Reading side-chain changes in a minibinder against a DUF4488 domain

The site on this DUF4488 domain-containing protein from Alteromonas posed a problem of mixed chemistry. Hydrophobic side chains from its helices and strands lay among charged residues and exposed backbone groups, so a 63-residue helical minibinder had to cover the greasy surface without stranding the polar atoms beside it. No binding was measured; every structure and outcome here was computed.

Target sequence: MKRAFLTVITVSLILSSNYTIAKTLKSTEYEFIGHWSFSKAETIESFENSEMNEEEVHKFSKILKNQEIVISDGLYSVYPSRGNPIRTHFSLITPPDDEGCFVLQFEDTRIPLDIQQNTFCIREGKLLLPALKGAEEVYNRKL

Starting binder: MSNEEFLKMLIELYKKHKVTLKELLKEVFKYLDKNPDVDYLFVFIAMRIAVKVEKRDKEEKKK

Structure prediction before any mutation:
């Protein structure tokens, strides 16, 4: 009886612990939560190592903007070097997998929801935003 | 034309299958040349549409 009771409690605690861990691990639950600073040099290197040709690398490099991104619980905040901060609510659709990739659903109601699902990755402590031709925008954590 | 009107046009072109990646990027870069002060969200959304057009174009070429 005691062992059967402990077994039931253990299974319930494991299931509750998984759920509780997700609930009690707040702004630091996921590695993508935090303050991220754009790396222009690493982003251009990614463009050069992608399927982009030299003209494409040049054109895309010219439109890169320095910004900082703060990802918090349900809020994606962009701080451009010039202009007002931009904030967009999101939900986490797919948590980070074994390769560090996850999917955010942005929730701007003026835009069709199906074009607002975006895959991001965390690799080697960097936040990576997919670009065209297999390239990525690279962000480093700012402390 | 406002930034919102331009993005709406890109979304319409995507939805109607009326734009290739090359054509879409040509219009985006043309707009950015005329409007250097667009914010991050504009560039982000425009690039997300471009990624979706690229994916669709690649799928069509497989056939």
């Amino acid at each position: 009886m005691k062992r059967a009771f402990l077994t039931v409690i253990t299974v319930s605690l494991i299931l509750s612990s998984n759920y509780t861990i997700a609930k009690t691990l707040k702004s630091t639950e996921y590695e993508f939560i935090g303050h991220w600073s754009f790396s222009k040099a690493e982003t251009i290197e990614s463009f050069e190592n992608s399927e982009m040709n030299e003209e494409e690398v040049h054109k895309f490099s010219k439109i890169l903007k320095n910004q900082e991104i703060v990802i918090s619980d349900g809020l994606y905040s962009v701080y451009p070097s010039r202009g007002n901060p931009i904030r967009t609510h999101f939900s986490l659709i797919t948590p980070p997998d074994d390769e560090g990739c996850f999917v955010l659903q942005f929730e701007d109601t003026r835009i069709p929801l199906d074009i607002q699902q975006n895959t991001f990755c965390i690799r080697e402590g960097k936040l990576l935003l997919p670009a065209l031709k297999g390239a990525e925008e690279v962000y480093n954590r700012k402390l | 034309m406002s930034n919102e009107e331009f993005l709406k046009m890109l979304i319409e072109l995507y939805k109607k299958h009326k734009v290739t990646l090359k054509e879409l990027l040509k219009e985006v870069f043309k707009y950015l040349d005329k409007n250097p002060d667009v914010d991050y969200l504009f560039v982000f959304i425009a690039m997300r549409i471009a990624v979706k057009v690229e994916k669709r174009d690649k799928e069509e070429k497989k056939k």

Each variant was made from the best design so far, called the parent, and compared with it.

The binder was first changed by Y40P, and the predicted result was weaker binding. Near the start of the third helix, the tyrosine had rested against target Q67 and V78, whereas proline reached only target K65. Its small ring, tied back to the main chain, probably could not cover the same strand surface.

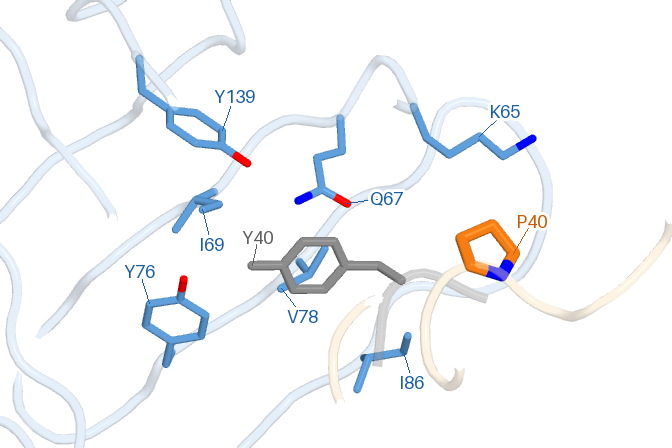
Y40P near target K65, Q67 and V78, with the old side chain gray, the new one orange and target residues blue. In every panel, a dashed line is a polar contact in that particular model; the text follows the consensus of the predictions, so the two can differ.

Modelled with the target, the R48S variant seemed to bind about as well as the parent. The arginine, midway along the third helix, had touched target N118 and hydrogen-bonded to the backbone of target P130. Serine hydrogen-bonded to N118 instead, and one polar link may have made up for the other. The change was not kept.

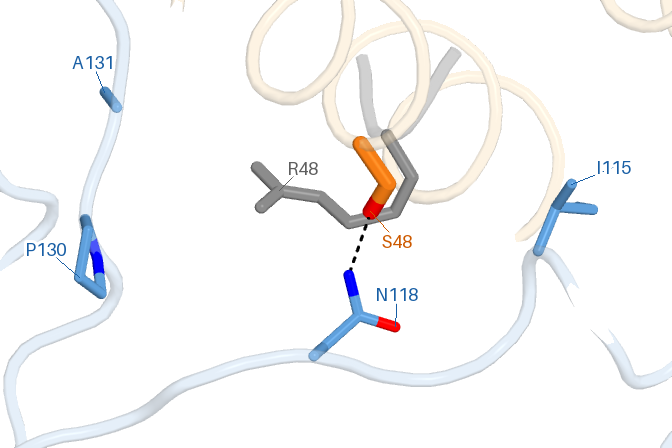
R48S beside target N118 and P130.

With R48Y installed, the binder was predicted to be inferior. Tyrosine lay against target I115, Q117 and N118 and hydrogen-bonded to the Q117 backbone, but the bond to P130 disappeared, as did the contact of binder L21 with target L132. Since serine had been tolerated, losing arginine alone was an unlikely cause; the rigid ring may have disturbed the fit.

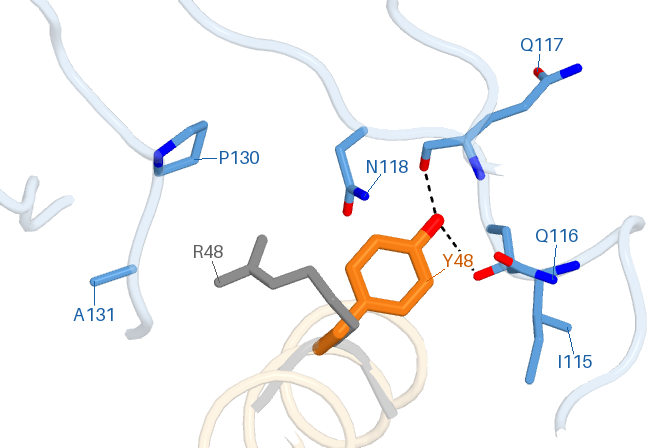
R48Y among target I115, Q117, N118 and P130.

The prediction for Y14R was that it weakened binding. This first-helix tyrosine had only grazed target I115. Arginine leaned on I115 and formed a salt bridge with target D114, while binder I49 also reached I115. These gains did not explain the outcome, although exposed salt bridges often contribute little.

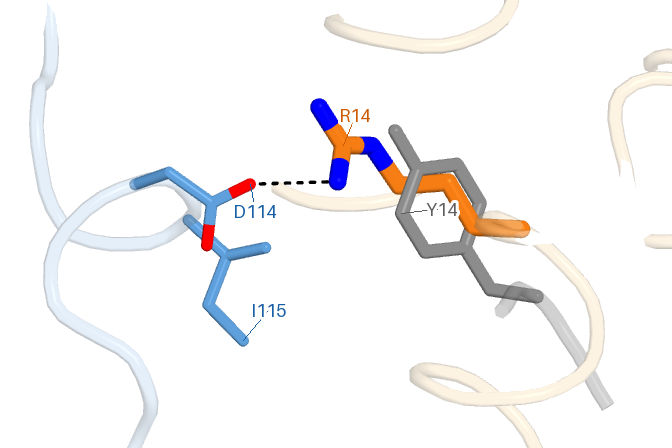
Y14R next to target D114 and I115.

L25A was examined next, and predicted binding was greatly diminished. From the second helix, leucine had spanned target F60 and L132; with alanine, the binder could not be placed on the target with any confidence. A methyl group was presumably too short to join those hydrophobic side chains.

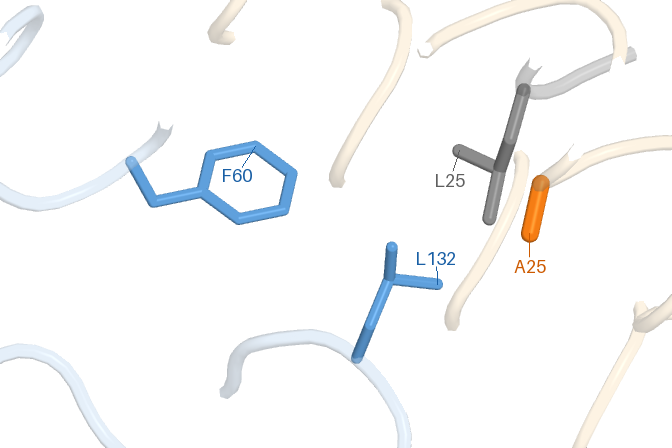
L25A with target F60 and L132.

Against the parent, the E54L variant was predicted to be a much weaker binder. Late in the third helix, glutamate had lain against target L132 and hydrogen-bonded to the backbone of target K133. Leucine gave no reliable bound arrangement. It could offer hydrophobic surface but no side-chain hydrogen bond, which suggested that the polar link mattered.

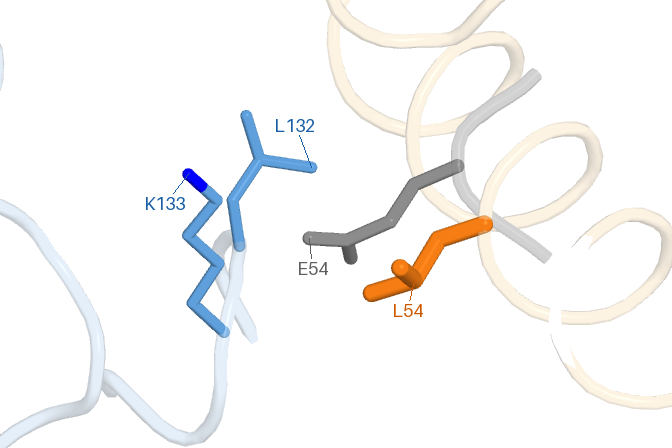
E54L with target L132 and K133.

The binder was then changed by K52L, with no net effect on predicted binding. Both side chains touched target I115 from the third helix, so leucine probably stood in for the hydrocarbon stem of lysine. Binder L41 lost touch with target I86, and the parent was retained.

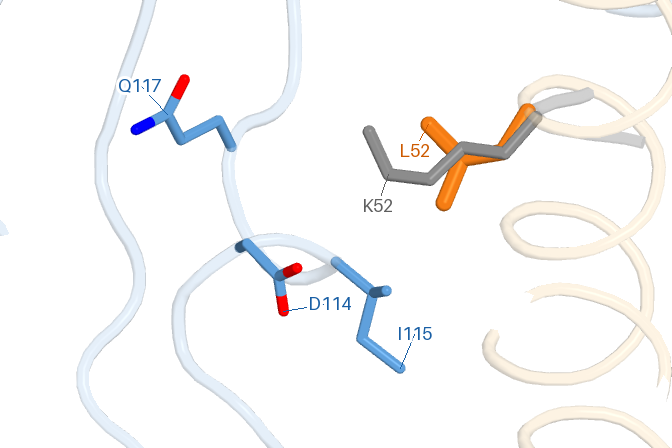
K52L near target D114, I115 and Q117.

In the modelled complex, the Y40L variant appeared to bind more weakly. Leucine kept the tyrosine's contact with target Q67 but lost V78. As with proline, an aliphatic side chain seemed a poor substitute for a flat ring.

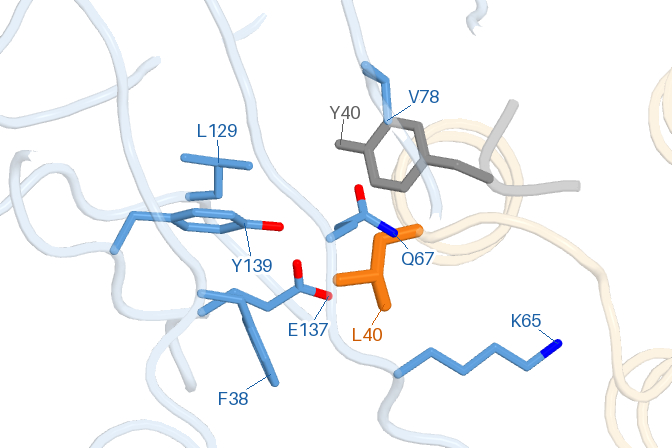
Y40L facing target Q67 and V78.

With Y40H installed, the binder was predicted to be superior. Histidine kept target Q67, exchanged V78 for target F38 and hydrogen-bonded to the backbone of target K65. The binder also shifted: its F29 moved from target I63 to E56, its V43 met I63, and its D33 formed a salt bridge with target K59. A compact, polar aromatic ring may have allowed this reseating. This variant became the parent.

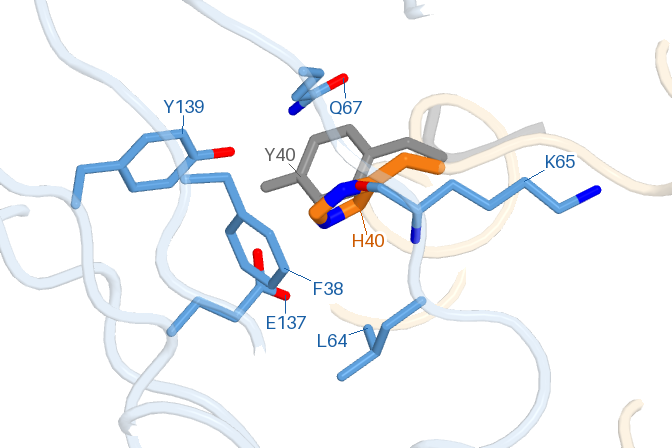
Y40H near target F38, K65 and Q67, with the old binder overlaid on the new arrangement.

R48P was expected from its model to weaken binding. In the new parent, arginine also formed a salt bridge with target E137. Proline lost that and the bond to target P130, keeping only its contact with N118. The binder shifted, and despite new contacts elsewhere, its V38 and H40 lost their hydrogen bonds to target K65. Proline lacks an amide hydrogen and probably strained the middle of the helix.

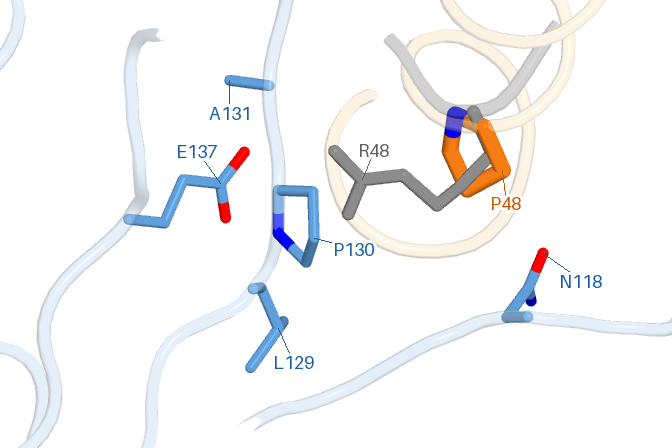
R48P with target N118, P130 and E137.

When F44I was examined, predicted binding fell sharply. This third-helix phenylalanine had sat against target L129, whereas isoleucine merely brushed target Q67. Binder L25 also lost target F60, and binder M47 lost target A131. The shorter, branched side chain apparently left a gap that loosened neighbouring contacts.

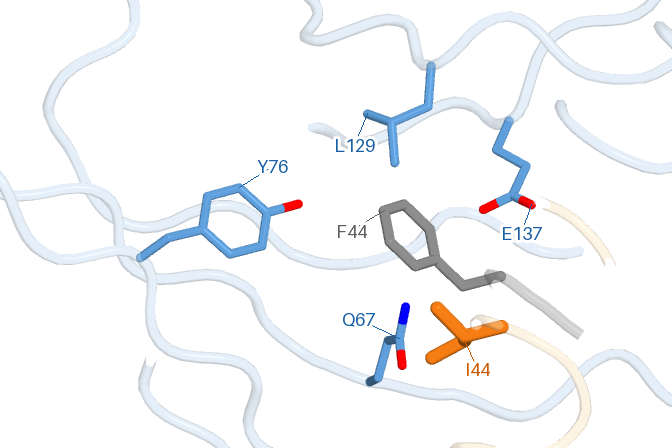
F44I near target Q67 and L129.

Compared with the parent, the M47K variant was predicted to be the weaker binder. Methionine had reached from the third helix to target F60, A131 and L132. Lysine gave these up for a salt bridge with target E137, and the binder shifted, breaking the bridge between its D33 and target K59. The new ion pair seemingly did not repay the lost hydrophobic contact.

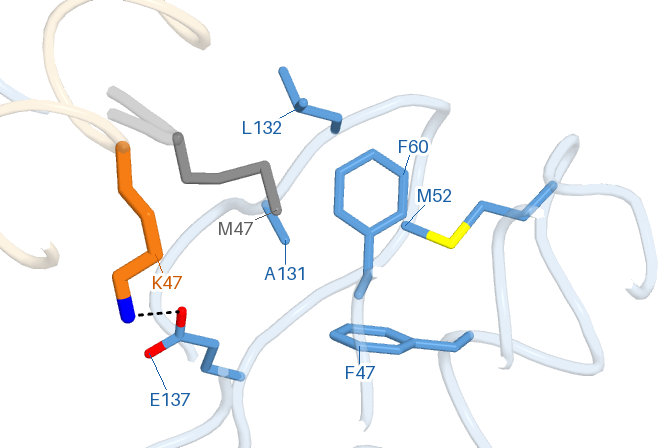
M47K among target F60, A131, L132 and E137.

The binder was changed by L10V, and a large impairment of predicted binding followed. Neither side chain at this first-helix position touched the target consistently. Elsewhere, binder I49 replaced binder I11 against target I115, and binder E54 no longer rested on target K133. The effect was probably indirect, perhaps because valine favors helices less or fitted the binder's own core poorly.

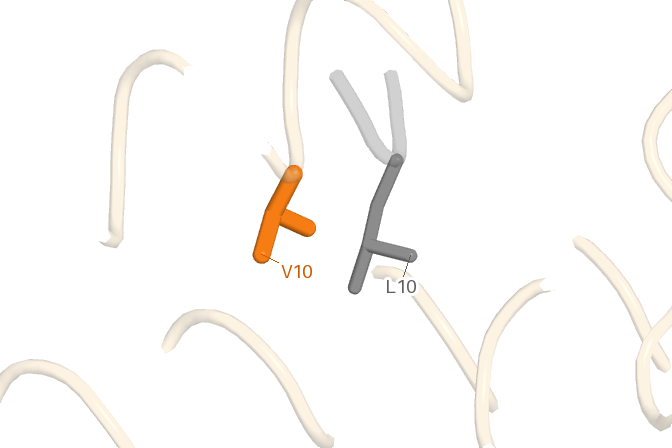
L10V, with no target residue close enough to be drawn.

Modelled in complex, the V43H variant seemed the stronger binder. Valine, early in the third helix, had touched only target I63. Histidine kept that contact, reached target L64 and hydrogen-bonded to target E137, plausibly suiting a spot where hydrophobic surface met a carboxylate. Binder L25 gained target E56, and binder H40 moved from target F38 to V78 and P80. The hydrogen bonds to the target K65 backbone were lost, so they appeared dispensable. V43H was carried forward alongside Y40H.

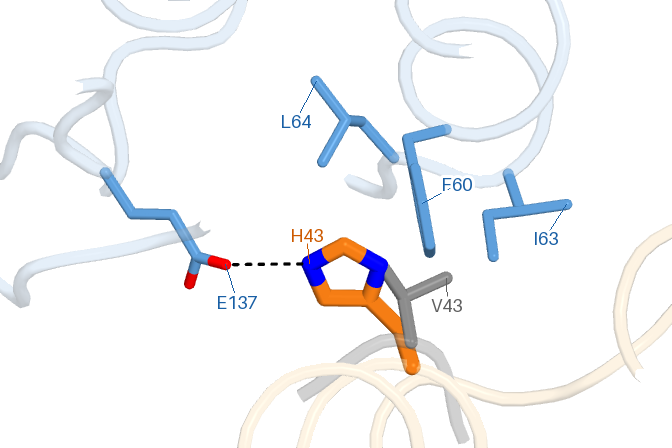
V43H beside target I63, L64 and E137.

With D57E installed, the binder was predicted to be equivalent. Neither acid, near the end of the third helix, made lasting contact with the target, and the charge was conserved. Binder I11 lost target P112 and binder H40 lost target V78 at no evident cost. The parent stayed.

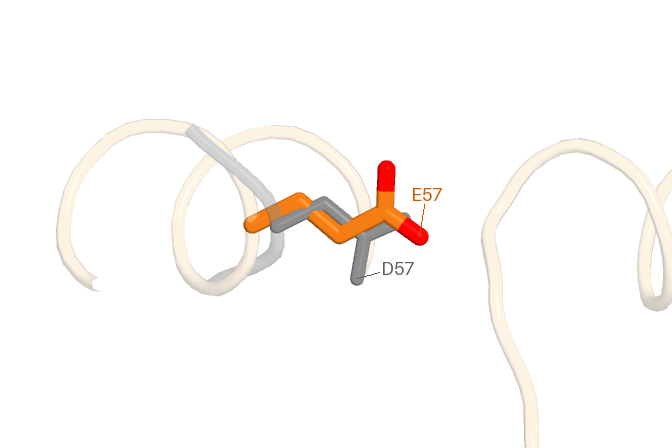
D57E, with no target residue near enough to be shown.

The prediction for L21F was much weaker binding. At the start of the second helix, leucine had touched target L132. Phenylalanine touched both L132 and K133, but binder L25 lost target E56 and L132, and binder E54 came close to the like-charged target E51. The larger ring probably displaced its neighbours, outweighing the contacts gained.

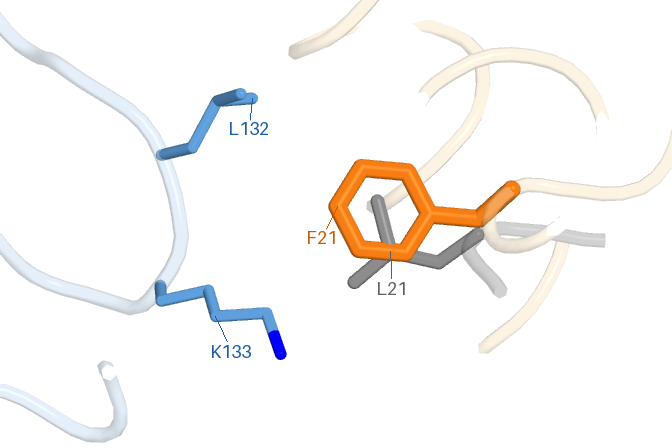
L21F against target L132 and K133.

A50M was examined, and it diminished predicted binding. The third-helix alanine had sat against target L132, and methionine extended to target F60 as well. Binder L25 again lost target E56 and L132, while binder H43 lost target L64. Methionine seemed to compete for space that was already well filled.

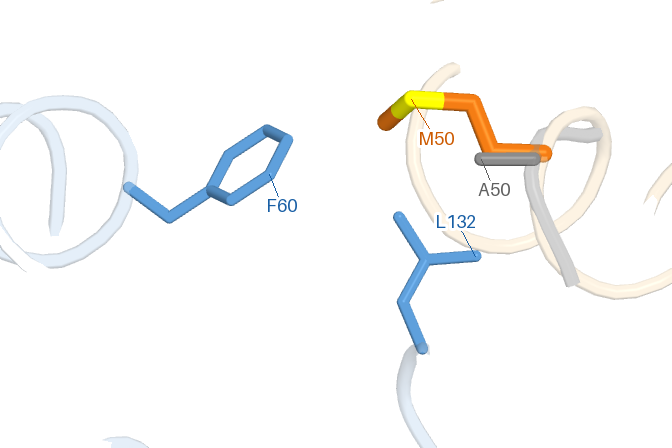
A50M with target F60 and L132.

Relative to the parent, the L32F variant was predicted to bind less well. Late in the second helix, leucine had rested on target I63. Phenylalanine added target F60, but binder H40 lost target V78 and I86. The extra bulk may have eased the binder away from those strands.

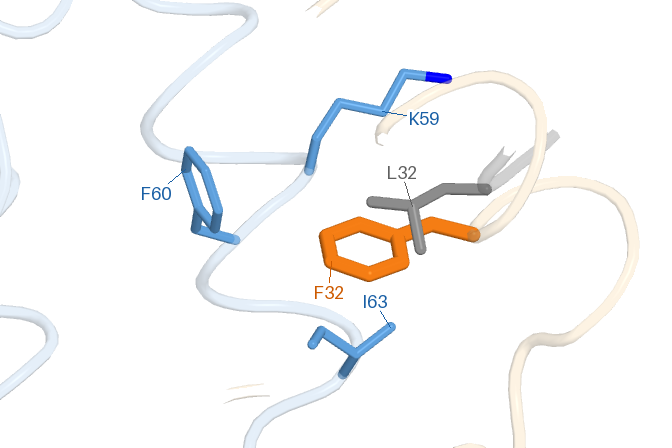
L32F near target K59, F60 and I63.

The best design overall carried Y40H and V43H. It was predicted to bind far better than the starting design, and its interface was modelled with confidence.

Final binder: MSNEEFLKMLIELYKKHKVTLKELLKEVFKYLDKNPDVDHLFHFIAMRIAVKVEKRDKEEKKK

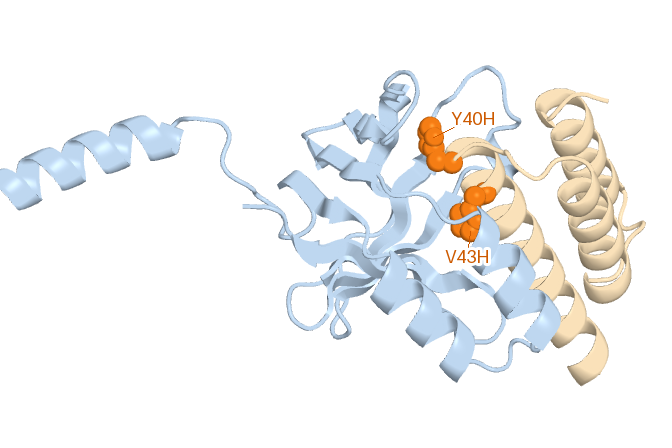
The final complex, with the target pale blue, the binder pale orange and the Y40H and V43H side chains as orange spheres.

The predictions favored a closely fitted hydrophobic centre over target F60, L129, A131 and L132, supplied by binder L21, L25, F44, M47 and A50. Size mattered in both directions: smaller side chains at binder positions 25 and 44 fared badly, and larger ones at 21, 50 and nearby 32 also lost ground. Binder position 47 did better uncharged, and binder L10 was worth keeping despite having no steady target contact.

Around that centre, the predictions favored polar groups with suitable partners. These were histidine at binder position 43, between target I63, L64 and E137, and glutamate at 54, against the target K133 backbone. Histidine was also preferred at binder position 40, finally lying over target V78, P80 and I86. Binder position 48 accepted arginine or serine in the starting design, and 52 and 57 tolerated the changes tried. The changes to avoid were proline at 40 or 48, leucine at 40 or 54, tyrosine at 48, and trading Y14 or M47 for a salt bridge. A side chain's added contacts were a poor guide unless its neighbours' fit survived too.